Reviewing a minibinder against a DUF465 domain-containing protein

A threonine sits at the end of a helix in the target, a DUF465 domain-containing protein from Acidobacteriota, with a patch of leucines on one side and acidic residues on the other. Another helical stretch adds a histidine and an aspartate to the site. All structures and outcomes here are computed, not measured.

Target sequence: MNEQSQGLRDLLLQTDEEFHNLAAKHHELEDRLHELTAKHYLSEPEQLEQVTLKKRKLQLKDRMEDIIRRHQQSDASMSSVPRGPGAQPHARS

Starting binder sequence: HSEEERRELEREREELRRLIRRSIRAIRFQRRFLRDLARKIRENGGEASPDQAQLLRIALRIMRRTTRNLAAYRADLREVEAELAQ

The predicted pose of the binder on its target:
């Protein structure tokens, strides 16, 4: 993860309600998974819970990464100039 | 206004107040974030790295959107308040 992505995550945590709620839920799931991983043994219901929480955690992470990517892509598309002569005759707009 | 219409307007008023408060808090943080980023650029010799430049552009875009949303919420709140006063 580069410095720009970390800075954008920090900004979104404090300024975007959806991103904040996703991060808070992701943290909750990490805490519960940590509790389960710290045990010497897991019951069958606890084993199922662990699998379920790992899946939910991935879903939350994917959503958060989608939000980050949309911001990064939006900026890149606004800043880009085609490189090849066949793509655009003029380099300045 | 019917009793049902008045209750709906009151709910909308409270939601708009919540959105305005969150928007103001977000803008306050966004301004601090931009100030701190600008300071880091100056401490590094005054030239933003590609990553810093991109982050700056994204942060400014987010702040512009938040500011536009705040203005729209305030306008909507004035309309709701005017309707409730009738």
């Amino acid at each position: 993860m580069n410095e720009q992505s970390q800075g954008l995550r920090d900004l979104l945590l404090q300024t975007d309600e959806e991103f904040h709620n996703l991060a808070a839920k992701h943290h909750e799931l990490e805490d519960r998974l940590h509790e389960l991983t710290a045990k010497h043994y897991l019951s069958e219901p606890e084993q199922l819970e662990q699998v379920t929480l790992k899946k939910r955690k991935l879903q939350l992470k994917d959503r958060m990464e989608d939000i980050i990517r949309r911001h990064q892509q939006s900026d890149a598309s606004m800043s880009s100039v085609p490189r090849g002569p066949g793509a655009q005759p003029h380099a300045r707009s | 206004h019917s009793e049902e219409e008045r209750r709906e307007l009151e709910r909308e008023r409270e939601e708009l107040r919540r959105l305005i408060r969150r928007s103001i808090r977000a803008i306050r943080f966004q301004r601090r974030f931009l100030r701190d980023l600008a300071r880091k650029i100056r401490e590094n010799g005054g030239e933003a790295s590609p990553d810093q430049a991109q982050l700056l552009r994204i942060a400014l875009r987010i702040m512009r959107r938040t500011t536009r949303n705040l203005a729209a919420y305030r306008a909507d709140l004035r309309e709701v308040e005017a309707e409730l006063a009738q």

That threonine is the target's T15. The 86-residue binder lays its first helix along the target from G7 past T15 to E17, while its second helix spans target Q4, L8, H71 and D75. Each step mutates the working design, meaning the best so far, which at the outset is the starting binder.

Step 1 is I62->K, replacing a second-helix isoleucine that rests against target H71. The short version: likely much worse binding. The model cannot place the binder reliably, so there are no new contacts to read. A charged amine is probably costly so close to the target's leucines.

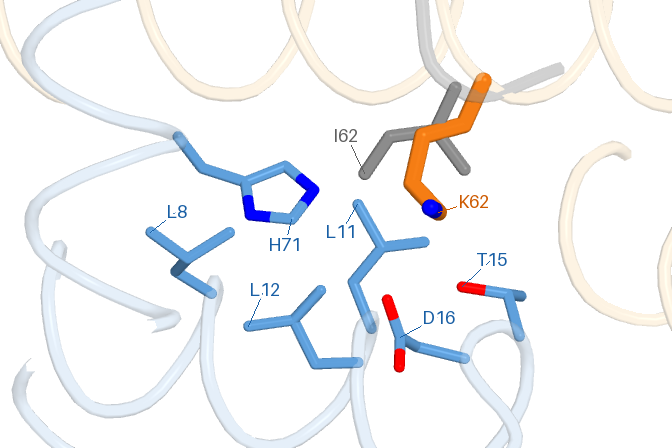
I62->K, with the old side chain in gray, the new one in orange, and target residues including L11, L12 and H71 in blue. Here and below, any dashes link polar atoms that lie close in one sampled model; some don't hold up in repeat predictions, and the text doesn't count them.

Step 2 combines A26->L, F33->L, D51->S and I62->F. Binder A26 touches target T15, F33 covers target G7 and L11, D51 meets target Q4, and I62 meets target H71. This variant's engagement with the target likely fades. F62 reaches target L11, L12, T15 and H71, but L26 only grazes the surface, the binder shifts, and its R18 loses a salt bridge to target E17. Added bulk may unseat the first helix, though no single mutation can be blamed.

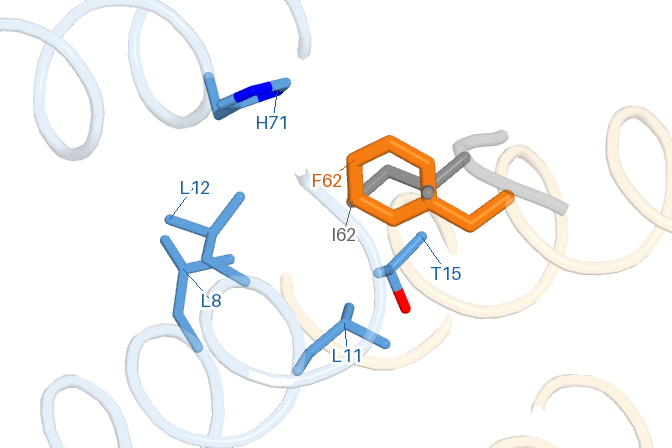
I62->F beside target L8, L11, L12, T15 and H71.

Step 3 is F29->K, at a first-helix ring that lies across target L11, Q14 and T15. The prediction: a worse binder. The lysine keeps only target Q14. As the binder shifts, its I58 and A59 pick up target L11, but its A26 leaves target T15 and its R18 parts from target E17. Lysine presumably covers this partly nonpolar surface less well than the ring.

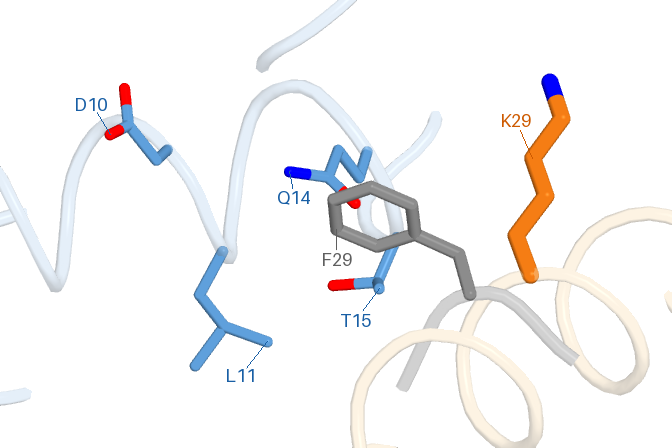
F29->K beside target D10, L11, Q14 and T15.

Step 4 makes R18->D, Q54->I, I58->V and A59->I. Binder R18 pairs with target E17, Q54 touches target D75, I58 sits among target L8, H71 and D75, and A59 just brushes target L11. Introducing these into the binder sharply lowers its predicted affinity. No dependable arrangement of the complex emerges. Repulsion between the new aspartate and target E17 is one plausible cause, and disturbed packing along the second helix is another.

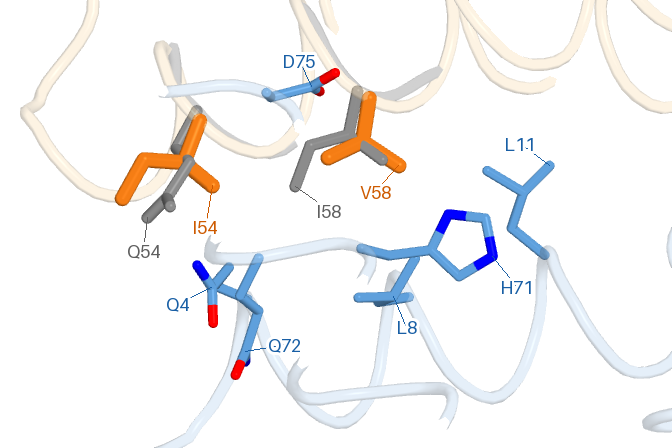
I58->V and Q54->I near target L8, L11, H71 and D75.

Step 5 makes F29->Q, D51->N, R57->N and I58->A. Binder F29 covers target L11, Q14 and T15, D51 touches target Q4, R57 forms a salt bridge with target D75, and I58 contacts target L8, H71 and D75. In short, binding is likely far worse. The model again finds no placement it can trust. Giving up hydrophobic surface on both helices along with a charge pair may be too much at once.

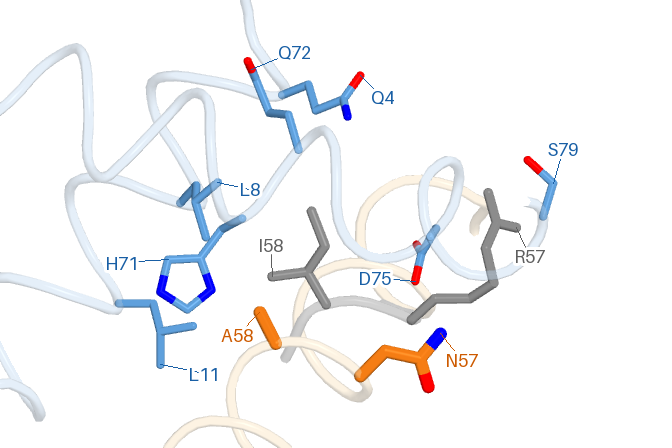
I58->A and R57->N near target L8, H71, Q72 and D75.

Step 6 is Q30->H, at a glutamine that leans on target T15. The variant's hold on the target likely weakens. The histidine keeps target T15 and adds L11, so the contacts do not explain the loss. A rigid ring may fit this spot less comfortably than a flexible chain.

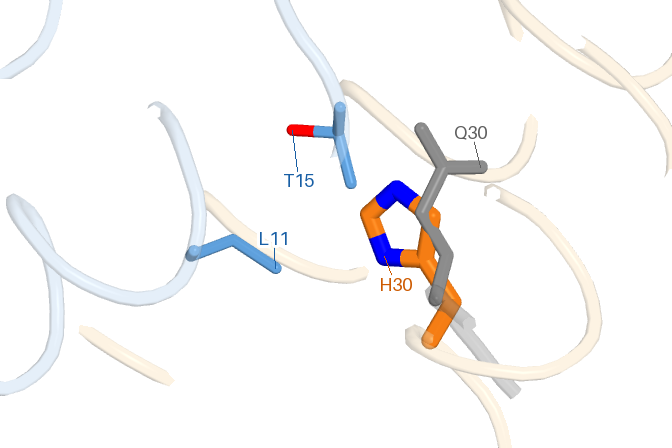
Q30->H beside target L11 and T15.

Step 7 combines R22->F, F29->K, Q30->G and T66->N, still on the starting binder. Binder R22 forms a salt bridge with target E17, F29 covers target L11, Q14 and T15, Q30 touches target T15, and T66 has no lasting contact. The prediction: a better binder, which becomes the working design with all four mutations.

The binder settles into a shifted position. F22 spreads over target T15, D16, E17 and H20, N66 hydrogen-bonds to the backbone of target T15, K29 touches target Q14, and G30 only skims target T15. Elsewhere, binder L19 reaches target E17, A59 meets target L11, and R65 pairs with target D16, while F33 lets go of target G7. The ring and the room left by glycine may help the binder seat around the end of the target helix, but this step cannot divide the credit. F29->K was unfavorable alone, so it may be either a passenger or better suited to the new position.

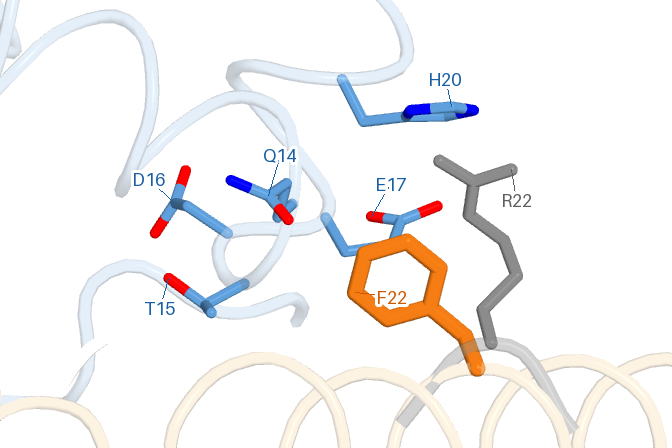
R22->F near target T15, D16, E17 and H20, with the old binder laid onto the new pose.

Step 8 is Q54->Y. In the working design, this glutamine hydrogen-bonds to target Q4 and D75. Introducing the tyrosine lowers the binder's predicted affinity. The ring touches the same residues without those hydrogen bonds, and binder I58 loses target H71. The likely cost is the exchange of polar bonds for bulk that disturbs a neighbor.

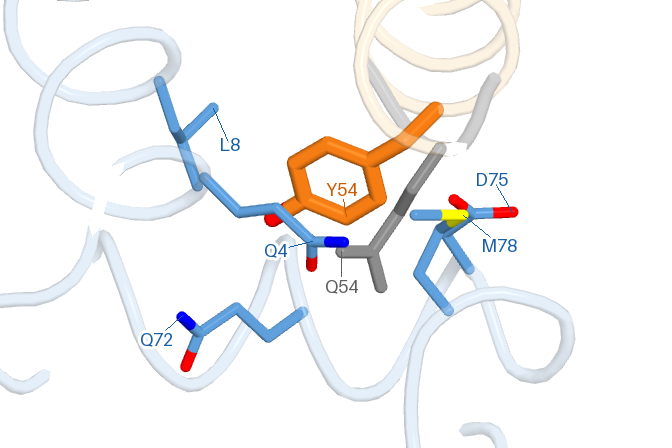
Q54->Y near target Q4, L8, Q72 and D75.

Step 9 is L19->H, at a leucine lying against target E17. The short version: likely better binding, and the mutation joins the working design. The histidine stays against target E17 and now hydrogen-bonds to it, although binder R18 loses its salt bridge there and binder Q54 its hydrogen bond to target D75. A ring that can donate a hydrogen bond plausibly suits a carboxylate better than plain hydrocarbon does.

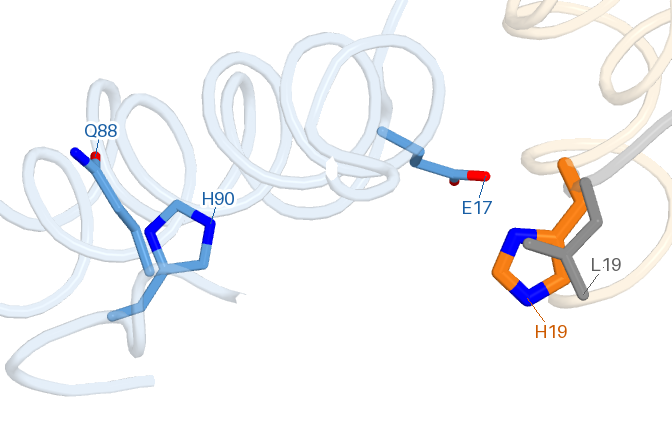
L19->H near target E17, Q88 and H90.

Step 10 makes A26->G, D51->E, R57->H and I62->M. Binder A26 touches target T15, D51 meets target Q4, R57 pairs with target D75, and I62 now contacts target L11, T15 and H71. Engagement with the target likely remains steady, and the working design is unchanged. G26 makes only glancing contact, E51 keeps target Q4, H57 touches target D75 without a salt bridge, and M62 lies on target T15 and D16. Binder I58 gains target L11. These positions seem to have some latitude, though gains and losses could be cancelling.

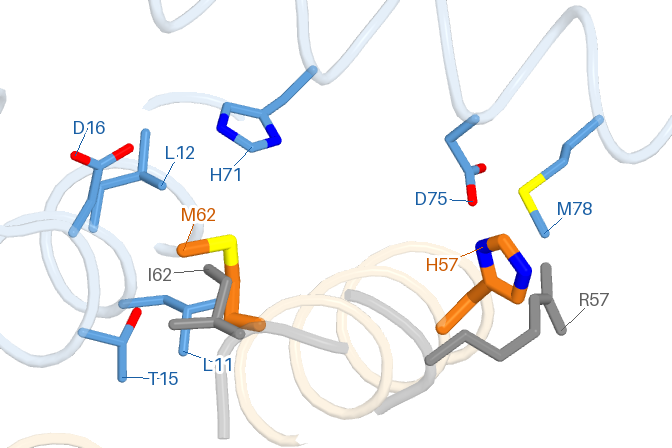
I62->M and R57->H near target T15, D16, H71 and D75.

Step 11 is D76->N, at a second-helix residue with no consistent target contact. The prediction: no real change in binding, and the mutation is not kept. The asparagine finds no partner either, which suggests that this charge matters little to the interface.

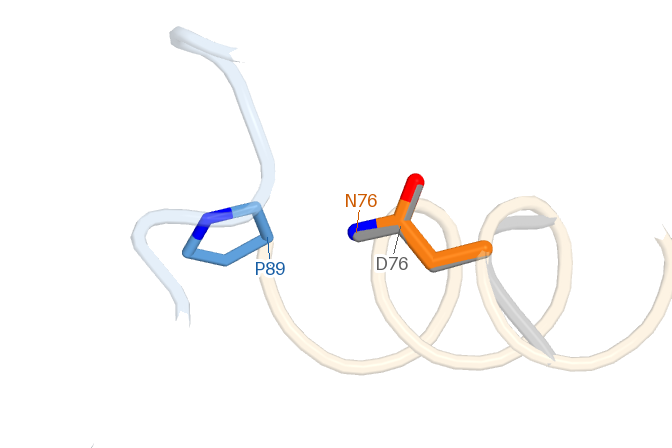
D76->N with target P89, the old binder laid onto the new pose.

Step 12 is I58->T, at the isoleucine among target L8, H71 and D75. Introducing threonine leaves predicted affinity about where it was, so I58 stays. T58 touches target L11, H71 and D75 and hydrogen-bonds to that aspartate, while binder R57 loses its salt bridge to it. One polar interaction may offset the other. The result also cautions against blaming steps 4 and 5 solely on a smaller residue at binder position 58, although those began from a different design.

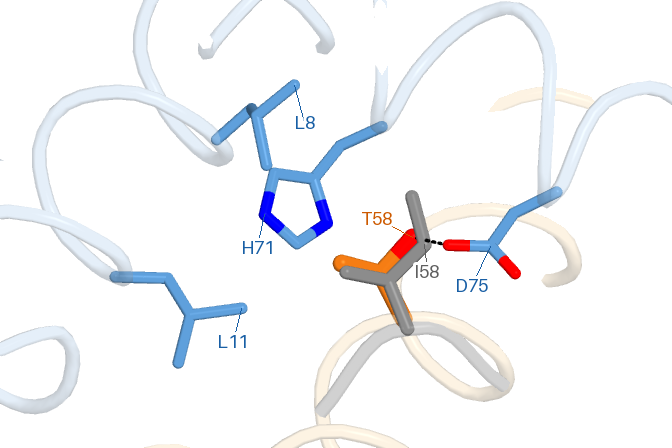
I58->T among target L8, L11, H71 and D75.

Step 13 is E4->A, near the start of the binder's first helix and away from the target. In short, likely no change, and it is not carried forward. The alanine is also out of reach, which probably explains the result.

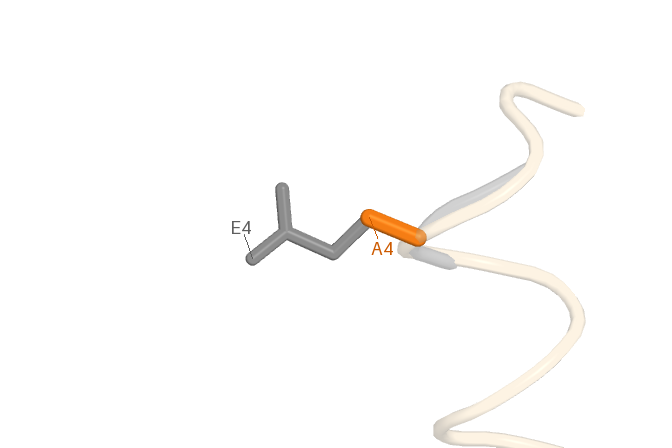
E4->A, with the old binder laid onto the new pose and no target residue close enough to draw.

Step 14 combines R11->A, G30->S, N44->G and L60->K. Binder G30 lightly brushes target T15, and the others make no sustained contact. The variant's engagement likely holds level, and the working design stands. S30 remains at the edge of target T15, the other new residues stay clear, and binder L55 loses target G7. A small side chain at binder position 30 appears tolerable.

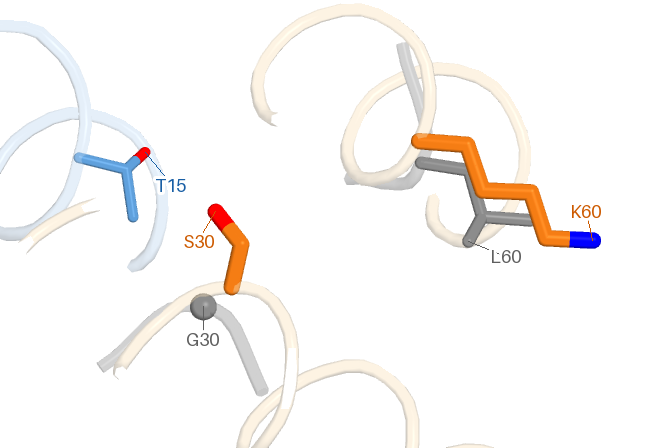
G30->S and L60->K with target T15.

Step 15 is N69->Y, at a second-helix position without a regular target partner. The prediction: much the same binding, so N69 remains. The tyrosine reaches G84 in the target's tail. That glycine- and proline-rich stretch is probably flexible, so touching it may be worth little.

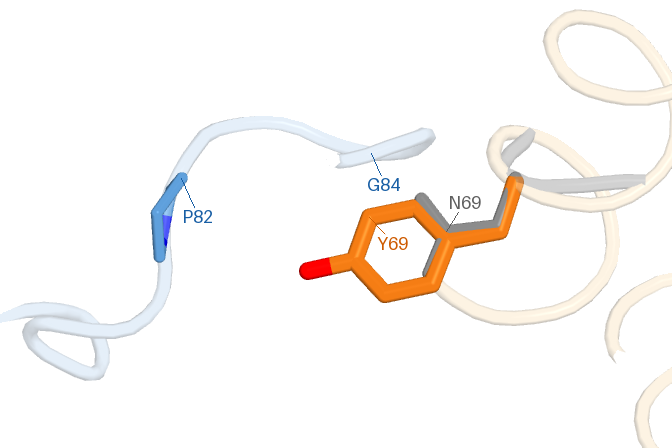
N69->Y near target P82 and G84.

Step 16 is F22->R, restoring the original arginine where the ring covers target T15, D16, E17 and H20. Putting it back lowers the binder's predicted affinity, and F22 is retained. The arginine recovers its salt bridge to target E17 but lacks the broad contact, and binder H19 no longer rests against that glutamate. This isolates one mutation from step 7 and suggests that a flat ring is worth more here than a charge pair.

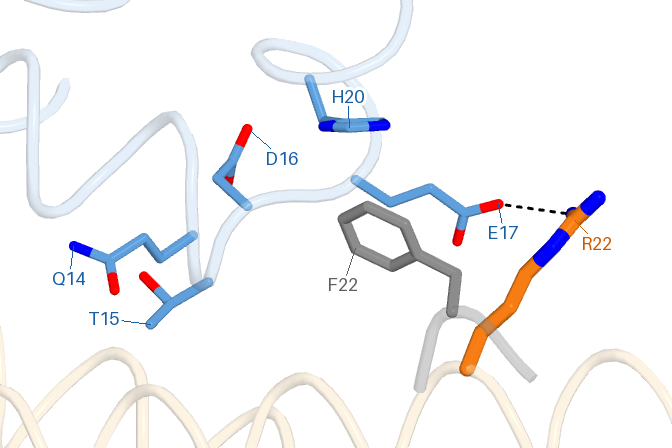
F22->R near target T15, D16, E17 and H20.

The best design overall is the working design from step 9. It carries L19->H, R22->F, F29->K, Q30->G and T66->N, has a confidently modelled interface, and is predicted to bind better than the start.

Final binder sequence: HSEEERRELEREREELRRHIRFSIRAIRKGRRFLRDLARKIRENGGEASPDQAQLLRIALRIMRRNTRNLAAYRADLREVEAELAQ

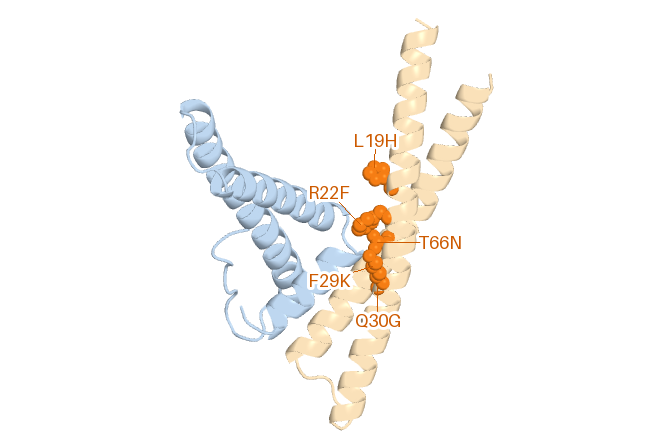
The whole final complex, with the target in pale blue, the binder in pale orange, and side chains that differ from the start as orange spheres.

The predictions favor a binder that covers the target from T15 to H20. The clearest preferences are phenylalanine at binder position 22, lying across that stretch, and histidine at 19, hydrogen-bonding to target E17. Binder N66 on the backbone of target T15, R65 opposite target D16, K29 against target Q14, and small residues at 26 and 30 belong to the favored arrangement, though their separate benefits are unproven.

Over target L8, L11 and H71, the favored design is mostly hydrophobic, using binder F33, L55, I58, A59 and I62. Threonine is tolerated at 58, as is methionine at 62 alongside other mutations. At the polar rim, binder D51 meets target Q4, while binder Q54 and R57 face target D75.

The predictions argue against lysine at binder position 62, tyrosine at 54 and arginine at 22, and, in the starting design, against histidine at 30 or lysine alone at 29. They show no benefit from changing distant residues or reaching for the target's tail.